Mutating a minibinder against asparaginase

The target is asparaginase.

Target sequence: MAIRIFTTGGTFDKEYDEIKGRLFFKHTQVPEMLRLGRSRLKIKMSSLMMVDSLEMTQAHRETIIRHCQKTQEERILIIHGTDTMAKTAQVLGKRIRNKTIVLTGAIIPYKFGSSDGLFNLGSSLAFVQTLPHGVYISMNGKWFVWHNVKKNKQTGEFEKIR

Starting binder sequence: SKKERRKANRKQGRKFKKELKKLLKKYDKALRKGNKKLAKKVKQQAKKVDKRALDYFLEVAKTDPAFGWTLFEDIERWMQGEVDRIEKENQ

Folding the sequences together gives this model.
Amino acid sequence: MAIRIFTTGGTFDKEYDEIKGRLFFKHTQVPEMLRLGRSRLKIKMSSLMMVDSLEMTQAHRETIIRHCQKTQEERILIIHGTDTMAKTAQVLGKRIRNKTIVLTGAIIPYKFGSSDGLFNLGSSLAFVQTLPHGVYISMNGKWFVWHNVKKNKQTGEFEKIR
Amino acid sequence: SKKERRKANRKQGRKFKKELKKLLKKYDKALRKGNKKLAKKVKQQAKKVDKRALDYFLEVAKTDPAFGWTLFEDIERWMQGEVDRIEKENQ
């Protein structure tokens, strides 16, 4: 069946504007990444917002929850900034039990050659198809349940709490 | 060692921020005086420093991804906040 992808921005979709000399959000990179990976999956996409996760409010997270509850697809991938991804995973995990929801993102933006974005997109799509109902973070080839994950501030890597 | 490299790269980040801070002060002063030609020139200089910082920290990120990218992002958040404040105050 189809996979729902919700995009929210984060490092995944940031670009550098060489004329203005700044990072910015233009549009989600997911369609190009799916094409580059030659995806054969049935994907339905919605861009909910384009924000840095450090600037994400509770209202933003409520919007994400409502769309996850409302959509017909039982397999949902959320593209999210890494800094507060665990916080969004917690609120989703407490509220939604009847779907498989995977959050992912990138440490380095897709537009840069050293990006982990394409790898994370591919692995998270595999996990969303195979994990049981629940809420998870998938980053850099690993997956974590929503209640046992943090972003290590020293390394920037996601790891179990316990 | 990785600890020594991180210390050096934090120091380089502070150097970029110091250079940008000096240029942004000149930018603010030029705008307050209505000197659009100087303001444009100084802003171009700041953009070149910002690009050097991006290139530097993208290289760091090849072996220390989150550390390198975070150092650049911290500079960017600070710099963009300053540019936005300066331009708003001089409208």

All structures and binding effects described here are computed predictions, not measurements.

1. With the starting design as the baseline, what does W69I in the binder's third helix do? Prediction: The variant ranks far worse. In the baseline, binder Trp69 rests against target Thr11, Leu23, Pro109 and Phe112, a largely nonpolar patch. With isoleucine there, the binder cannot be placed reliably on the target. A short, branched side chain probably cannot span the surface that the broad indole ring covers. Trp69 stays.

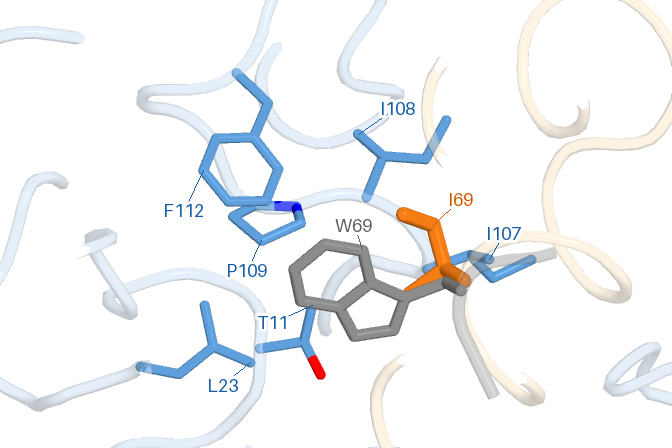
W69I is shown with the old side chain in gray, the new one in orange and target residues, including Thr11, Leu23, Pro109 and Phe112, in blue. Here and below, any dashes link polar atoms that lie close in one sampled model; the discussion ignores those that don't recur across predictions.

2. How does the binder fare with K51V in its second helix and M79T in its third? Prediction: The pair is predicted to impair binding greatly and is dropped. Binder Lys51 lies against target Tyr16 and Glu18 and forms a salt bridge with the latter, while binder Met79 only grazes target Gly21. The variant has no dependable bound arrangement. Losing the salt bridge is a plausible cause, but this step cannot separate the two mutations.

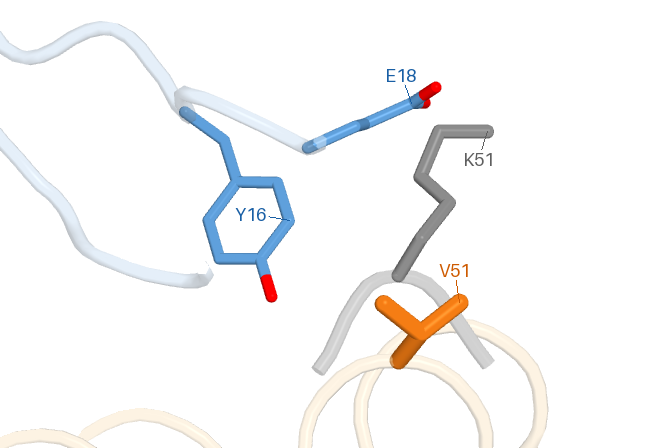
K51V is shown beside target Tyr16 and Glu18.

3. What follows from L54F in the binder's second helix? Prediction: This design is inferior by the score, so leucine remains. Binder Leu54 nestles against the rings of target Tyr16 and Phe112. Phenylalanine is also hydrophobic, but the model cannot settle on how the variant docks. The space beside those rings may suit leucine's shape better than a larger, rigid ring.

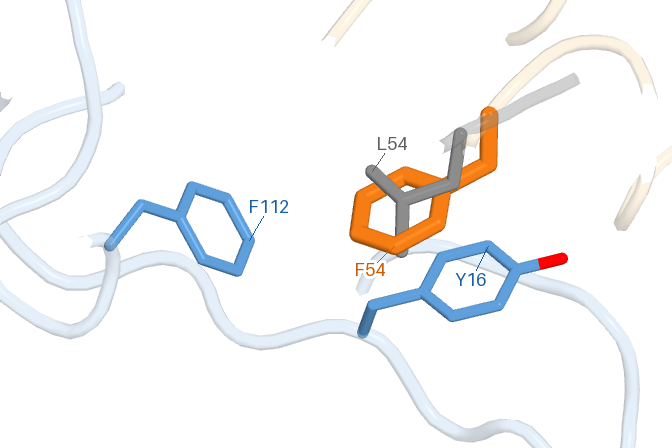
L54F appears with target Tyr16 and Phe112.

4. What happens when A61T in the second helix accompanies W69I? Prediction: The combination ranks far worse and is discarded. Binder Ala61 makes only glancing contact with target Ile108, whereas binder Trp69 covers the nonpolar patch. No trustworthy complex emerges for the variant. Since W69I alone has a similarly large cost, the result says little about threonine except that it does not rescue the design.

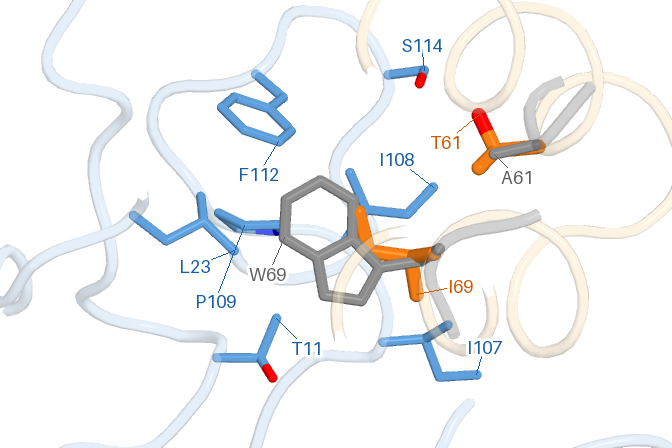
W69I and A61T are drawn with target residues including Leu23, Ile108, Phe112 and Ser114.

5. What is the effect of L58V in the second helix? Prediction: Valine is predicted to impair binding. Like binder Leu58, Val58 touches target Phe112, and elsewhere binder Glu73 gains a hydrogen bond to target Thr11. The contacts therefore do not explain the decline, though the shorter side chain might fit the ring less snugly. The baseline keeps Leu58.

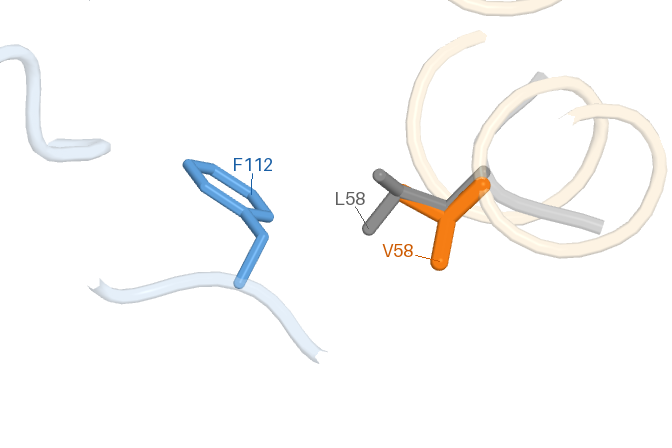
L58V is shown next to target Phe112.

6. How do W69M and F72L, both in the third helix, compare with the baseline? Prediction: Together they rank worse, and neither is kept. Binder Trp69 and Phe72 both lean on target Leu23, with the tryptophan extending across the neighboring patch. The replacements are nonpolar but lack rings, and the variant's placement is uncertain. This suggests that hydrophobicity alone is not enough here, although the cost cannot be assigned to either mutation.

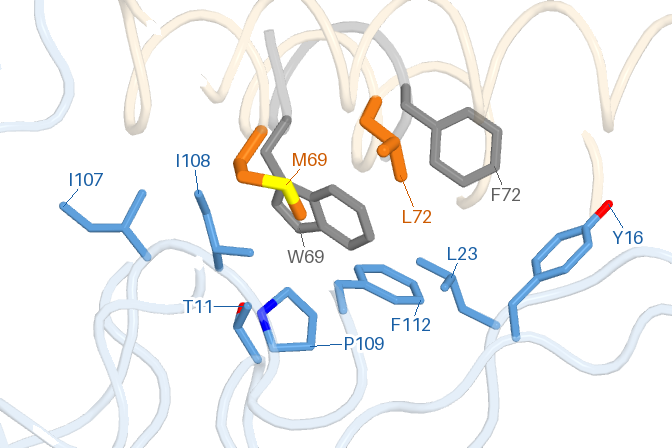
W69M and F72L appear among target residues including Tyr16, Leu23, Pro109 and Phe112.

7. What comes of pairing K47E with L58Y in the second helix? Prediction: By the score, the pair is inferior, so the baseline stands. Binder Lys47 hydrogen-bonds to the backbone of target Ile19 and lies along target Lys20, while binder Leu58 meets target Phe112. The new contacts cannot be read with confidence. Glutamate cannot donate a hydrogen bond as lysine does, and tyrosine may be too bulky for the leucine's place. Either could contribute.

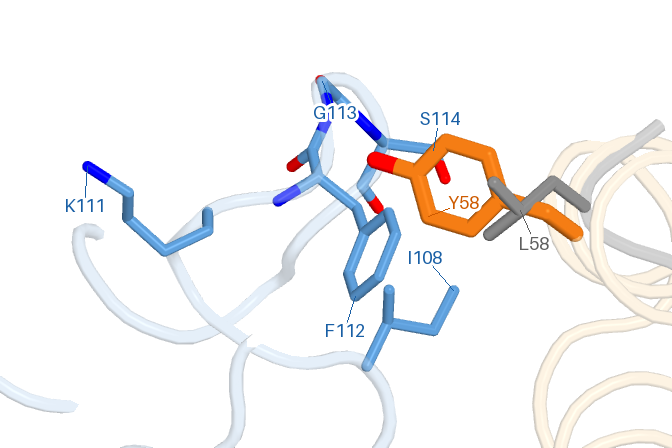
L58Y is shown with the variant laid onto the earlier design's pose, near target Ile108, Lys111, Phe112, Gly113 and Ser114.

8. What does F72N do? Prediction: The design ranks worse. Binder Phe72 offers a nonpolar face to target Leu23, and with asparagine in its place no reliable binding geometry is found. A small polar amide is probably a poor partner for that leucine, and it may also support the helix less well. Phe72 is retained.

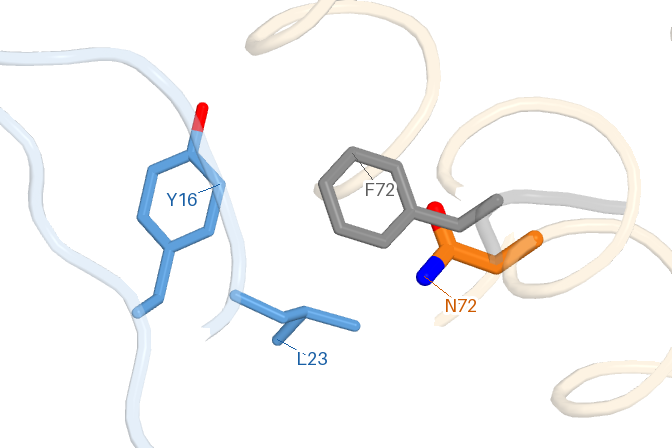
F72N is drawn with target Tyr16 and Leu23.

9. How does exchanging one aromatic residue for another, W69Y, turn out? Prediction: Tyrosine is predicted to impair binding and is not adopted. Its ring is smaller than the indole that reaches target Thr11, Leu23, Pro109 and Phe112, and it brings a polar hydroxyl. The docking is again uncertain, but the loss is milder than with isoleucine. A flat ring may replace part of what tryptophan supplies.

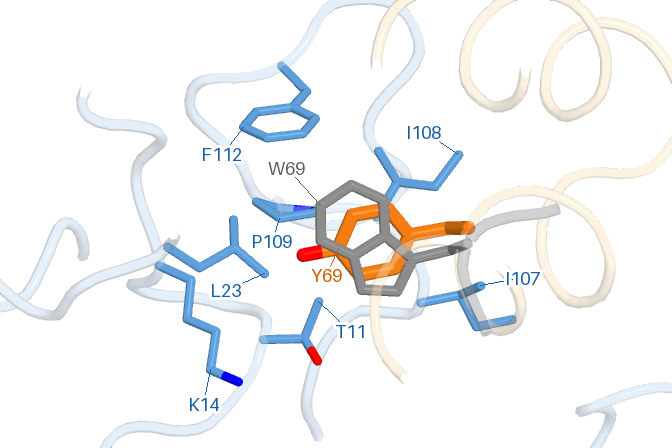
W69Y is shown among target residues including Thr11, Lys14, Leu23 and Phe112.

10. What results from W69I together with E76A in the third helix? Prediction: This variant is far inferior by the score and is set aside. Binder Trp69 and Glu76 both touch target Leu23 in the baseline, and shrinking them leaves no well-defined complex. W69I is enough to produce a large loss by itself, so the effect of alanine remains unknown.

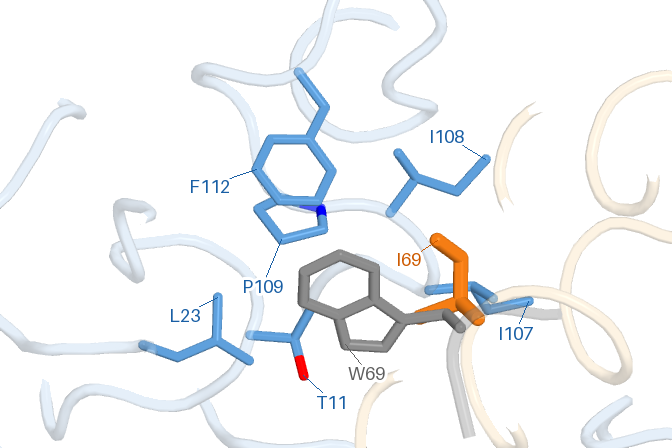
W69I appears with target Thr11, Leu23, Ile107, Ile108, Pro109 and Phe112.

11. Where does M79L leave the design? Prediction: It ranks about the same, and the baseline keeps methionine. Binder Met79 just brushes target Gly21, and Leu79 makes no lasting contact with the target. Both residues are nonpolar and sit comfortably in helices, so the marginal contact appears to matter little.

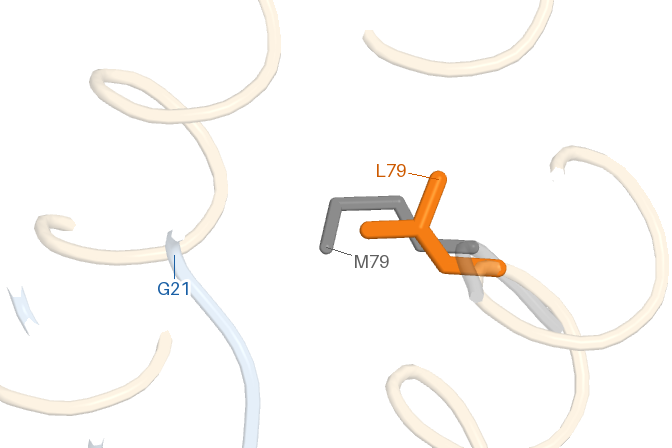
M79L is shown near target Gly21.

12. What does E76Y do in the third helix? Prediction: The variant ranks worse and is not carried forward. Binder Glu76 touches target Leu23. Tyr76 keeps that contact, hydrogen-bonds to the same residue's backbone and reaches target Arg22. Elsewhere, binder Phe72 loses target Leu23, and binder Glu73 is no longer near the like-charged target Asp52. Target Glu157 gains a salt bridge with binder Arg6 and contact with Ala66, but also lies near the binder's negative Asp64. These mixed changes give no clear explanation, though the bulky ring may displace Phe72.

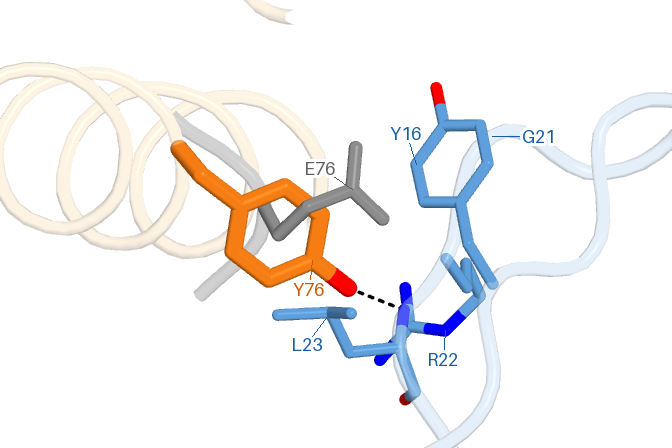
E76Y is drawn with target Tyr16, Gly21, Arg22 and Leu23.

13. How does the binder respond to D50E in the second helix plus E76I? Prediction: The mutations are predicted to impair binding severely, and both are dropped. Binder Asp50 touches and hydrogen-bonds to target Tyr16, while binder Glu76 lies against target Leu23. The variant cannot be positioned with any assurance. An extra methylene could misalign the hydrogen bond, or branched isoleucine could fit poorly at position 76, but neither mutation is tested alone.

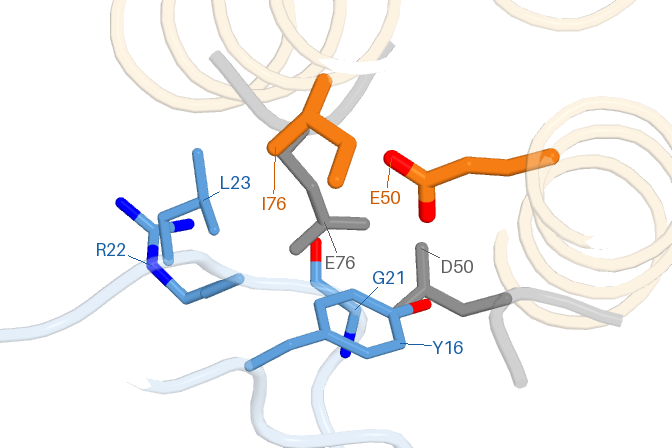
E76I and D50E are shown with target Tyr16, Gly21, Arg22 and Leu23.

14. What is the outcome of combining W69I with M79Y? Prediction: The design ranks far worse, leaving the baseline unchanged. Tyrosine replaces a binder methionine that only skims target Gly21, while isoleucine removes the indole from the nonpolar patch. No credible bound structure results. Every variant carrying W69I suffers a large loss, which points to that shared mutation as the likely cause.

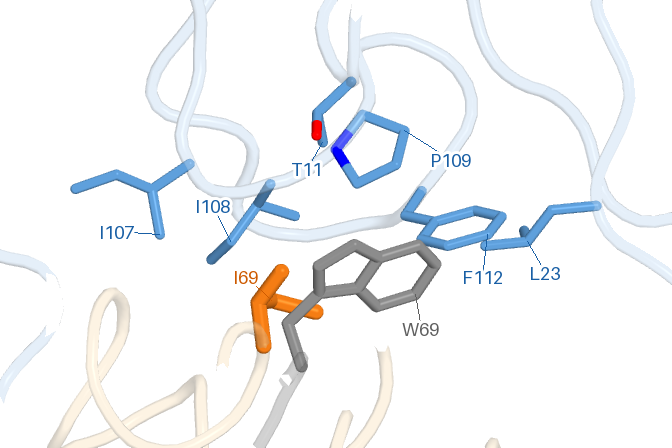
W69I is seen amid target residues including Thr11, Leu23, Pro109 and Phe112.

15. What happens with V83R, farther along the binder's third helix? Prediction: Arginine is predicted to improve binding, and this variant becomes the baseline. Binder Val83 has no persistent contact with the target, whereas Arg83 hydrogen-bonds to the backbone of target Lys20. It also comes close to the positive charge of target Arg22. The long side chain seems to gain more from reaching the backbone than it loses to repulsion.

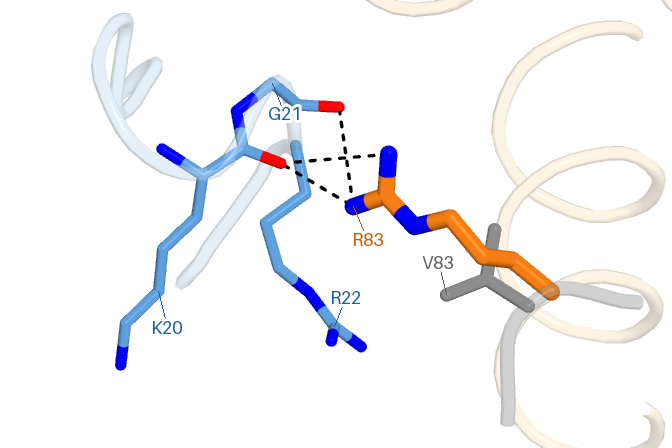
V83R is shown with target Lys20, Gly21 and Arg22.

16. With Arg83 in the binder, what do K43E and D50N in the second helix bring? Prediction: The pair is superior by the score, and both join the baseline. Neither lysine nor glutamate at binder position 43 holds a steady target contact here. Binder Asn50 keeps the hydrogen bond that Asp50 makes to target Tyr16 and adds one to the backbone of target Gly21. That glycine also gains contact with binder Lys47 and a backbone hydrogen bond with binder Gln80. Unlike aspartate, asparagine can donate hydrogen bonds, which may help, but a contribution from K43E cannot be excluded.

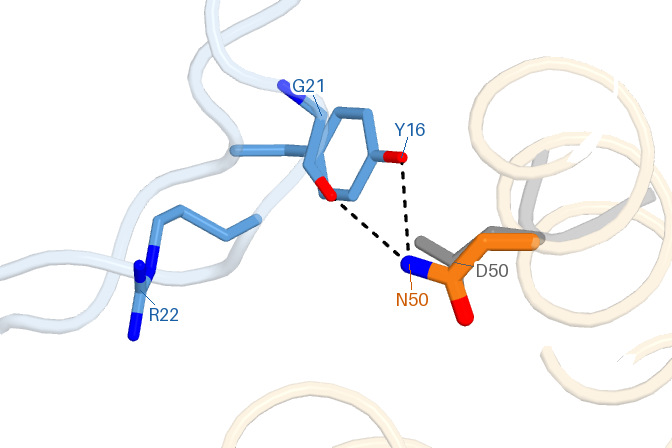
D50N appears beside target Tyr16, Gly21 and Arg22.

17. What does D84E in the third helix do to this baseline? Prediction: It ranks far worse, so aspartate stays. Binder Asp84 forms a salt bridge with target Arg22, while Glu84, despite its identical charge, makes no sustained target contact. The longer side chain may put the carboxylate out of position. That could matter especially with binder Arg83 adding positive charge nearby.

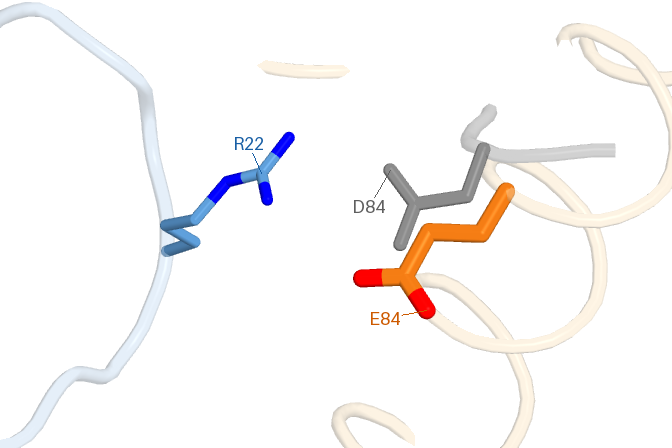
D84E is drawn with target Arg22.

18. How do A66Y and E76S, both in the third helix, fare? Prediction: The design ranks better, and both mutations are kept. Binder Ala66 touches only target Gly156, whereas Tyr66 also spreads over target Ile107, Lys151 and Thr155. In this baseline, binder Glu76 contacts target Arg22 and Leu23 and hydrogen-bonds to the Leu23 backbone. Ser76 gives up Arg22, keeps the Leu23 interactions and adds a hydrogen bond to the backbone of target Gly21. Binder Lys47 shifts from target Lys20 and Gly21 to Glu18 and Ile19, losing its backbone hydrogen bond, and binder Glu43 now meets target Ile19. Wider coverage by tyrosine, a closer fit by serine or both may explain the gain.

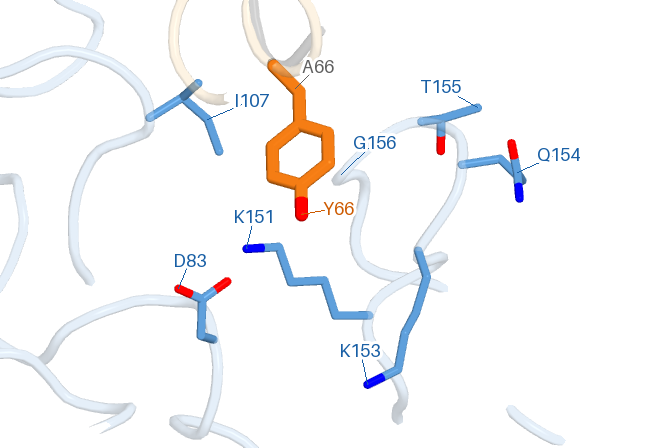
A66Y is shown among target residues including Ile107, Lys151, Thr155 and Gly156.

The best design overall comes from step 18 and carries K43E, D50N, A66Y, E76S and V83R. It ranks far better than the starting binder, and its interface is predicted with confidence.

Final binder sequence: SKKERRKANRKQGRKFKKELKKLLKKYDKALRKGNKKLAKKVEQQAKKVNKRALDYFLEVAKTDPYFGWTLFEDISRWMQGERDRIEKENQ

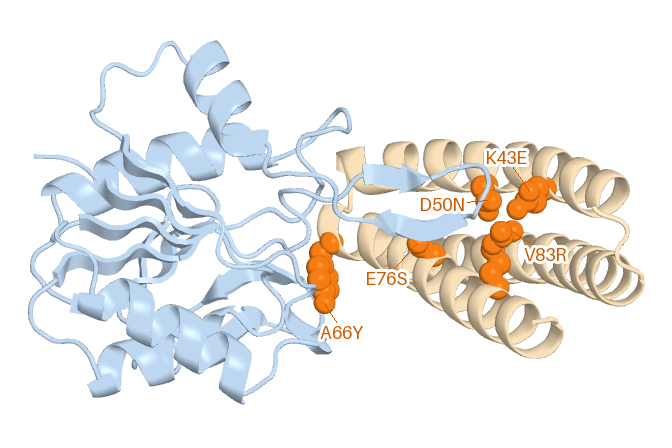
The whole final complex is shown with the target in pale blue, the binder in pale orange and the side chains that differ from the start as orange spheres.

Against this target, the predictions favor a closely fitted nonpolar center. Binder Trp69 covers target Thr11, Leu23, Ile108, Pro109 and Phe112, and every variant replacing it ranks worse. Leucine is preferred at binder positions 54 and 58, against target Phe112. Phenylalanine is preferred at binder position 72, which meets target Leu23 at the start and Tyr16 in the final model.

Around that center, the predictions favor polar side chains able to reach the target backbone from Glu18 to Leu23. Binder Arg83 helps as a single mutation, although in the final model it rests against target Lys20 without the earlier hydrogen bond. Binder Asn50, which ends up bonded to the backbone of target Glu18, is supported only together with Glu43. Likewise, the small Ser76 is supported only together with the aromatic Tyr66. Lysine at binder position 51 appears worth keeping, and aspartate is favored over glutamate at 84, though its salt bridge is absent from the final contacts. Position 79 tolerates leucine.

The predictions argue against smaller side chains at binder positions 69 and 72, phenylalanine at 54, valine at 58 and tyrosine at 76. Even mutations that preserve charge or hydrophobicity can impair predicted binding here, so length and shape deserve as much attention as chemical class.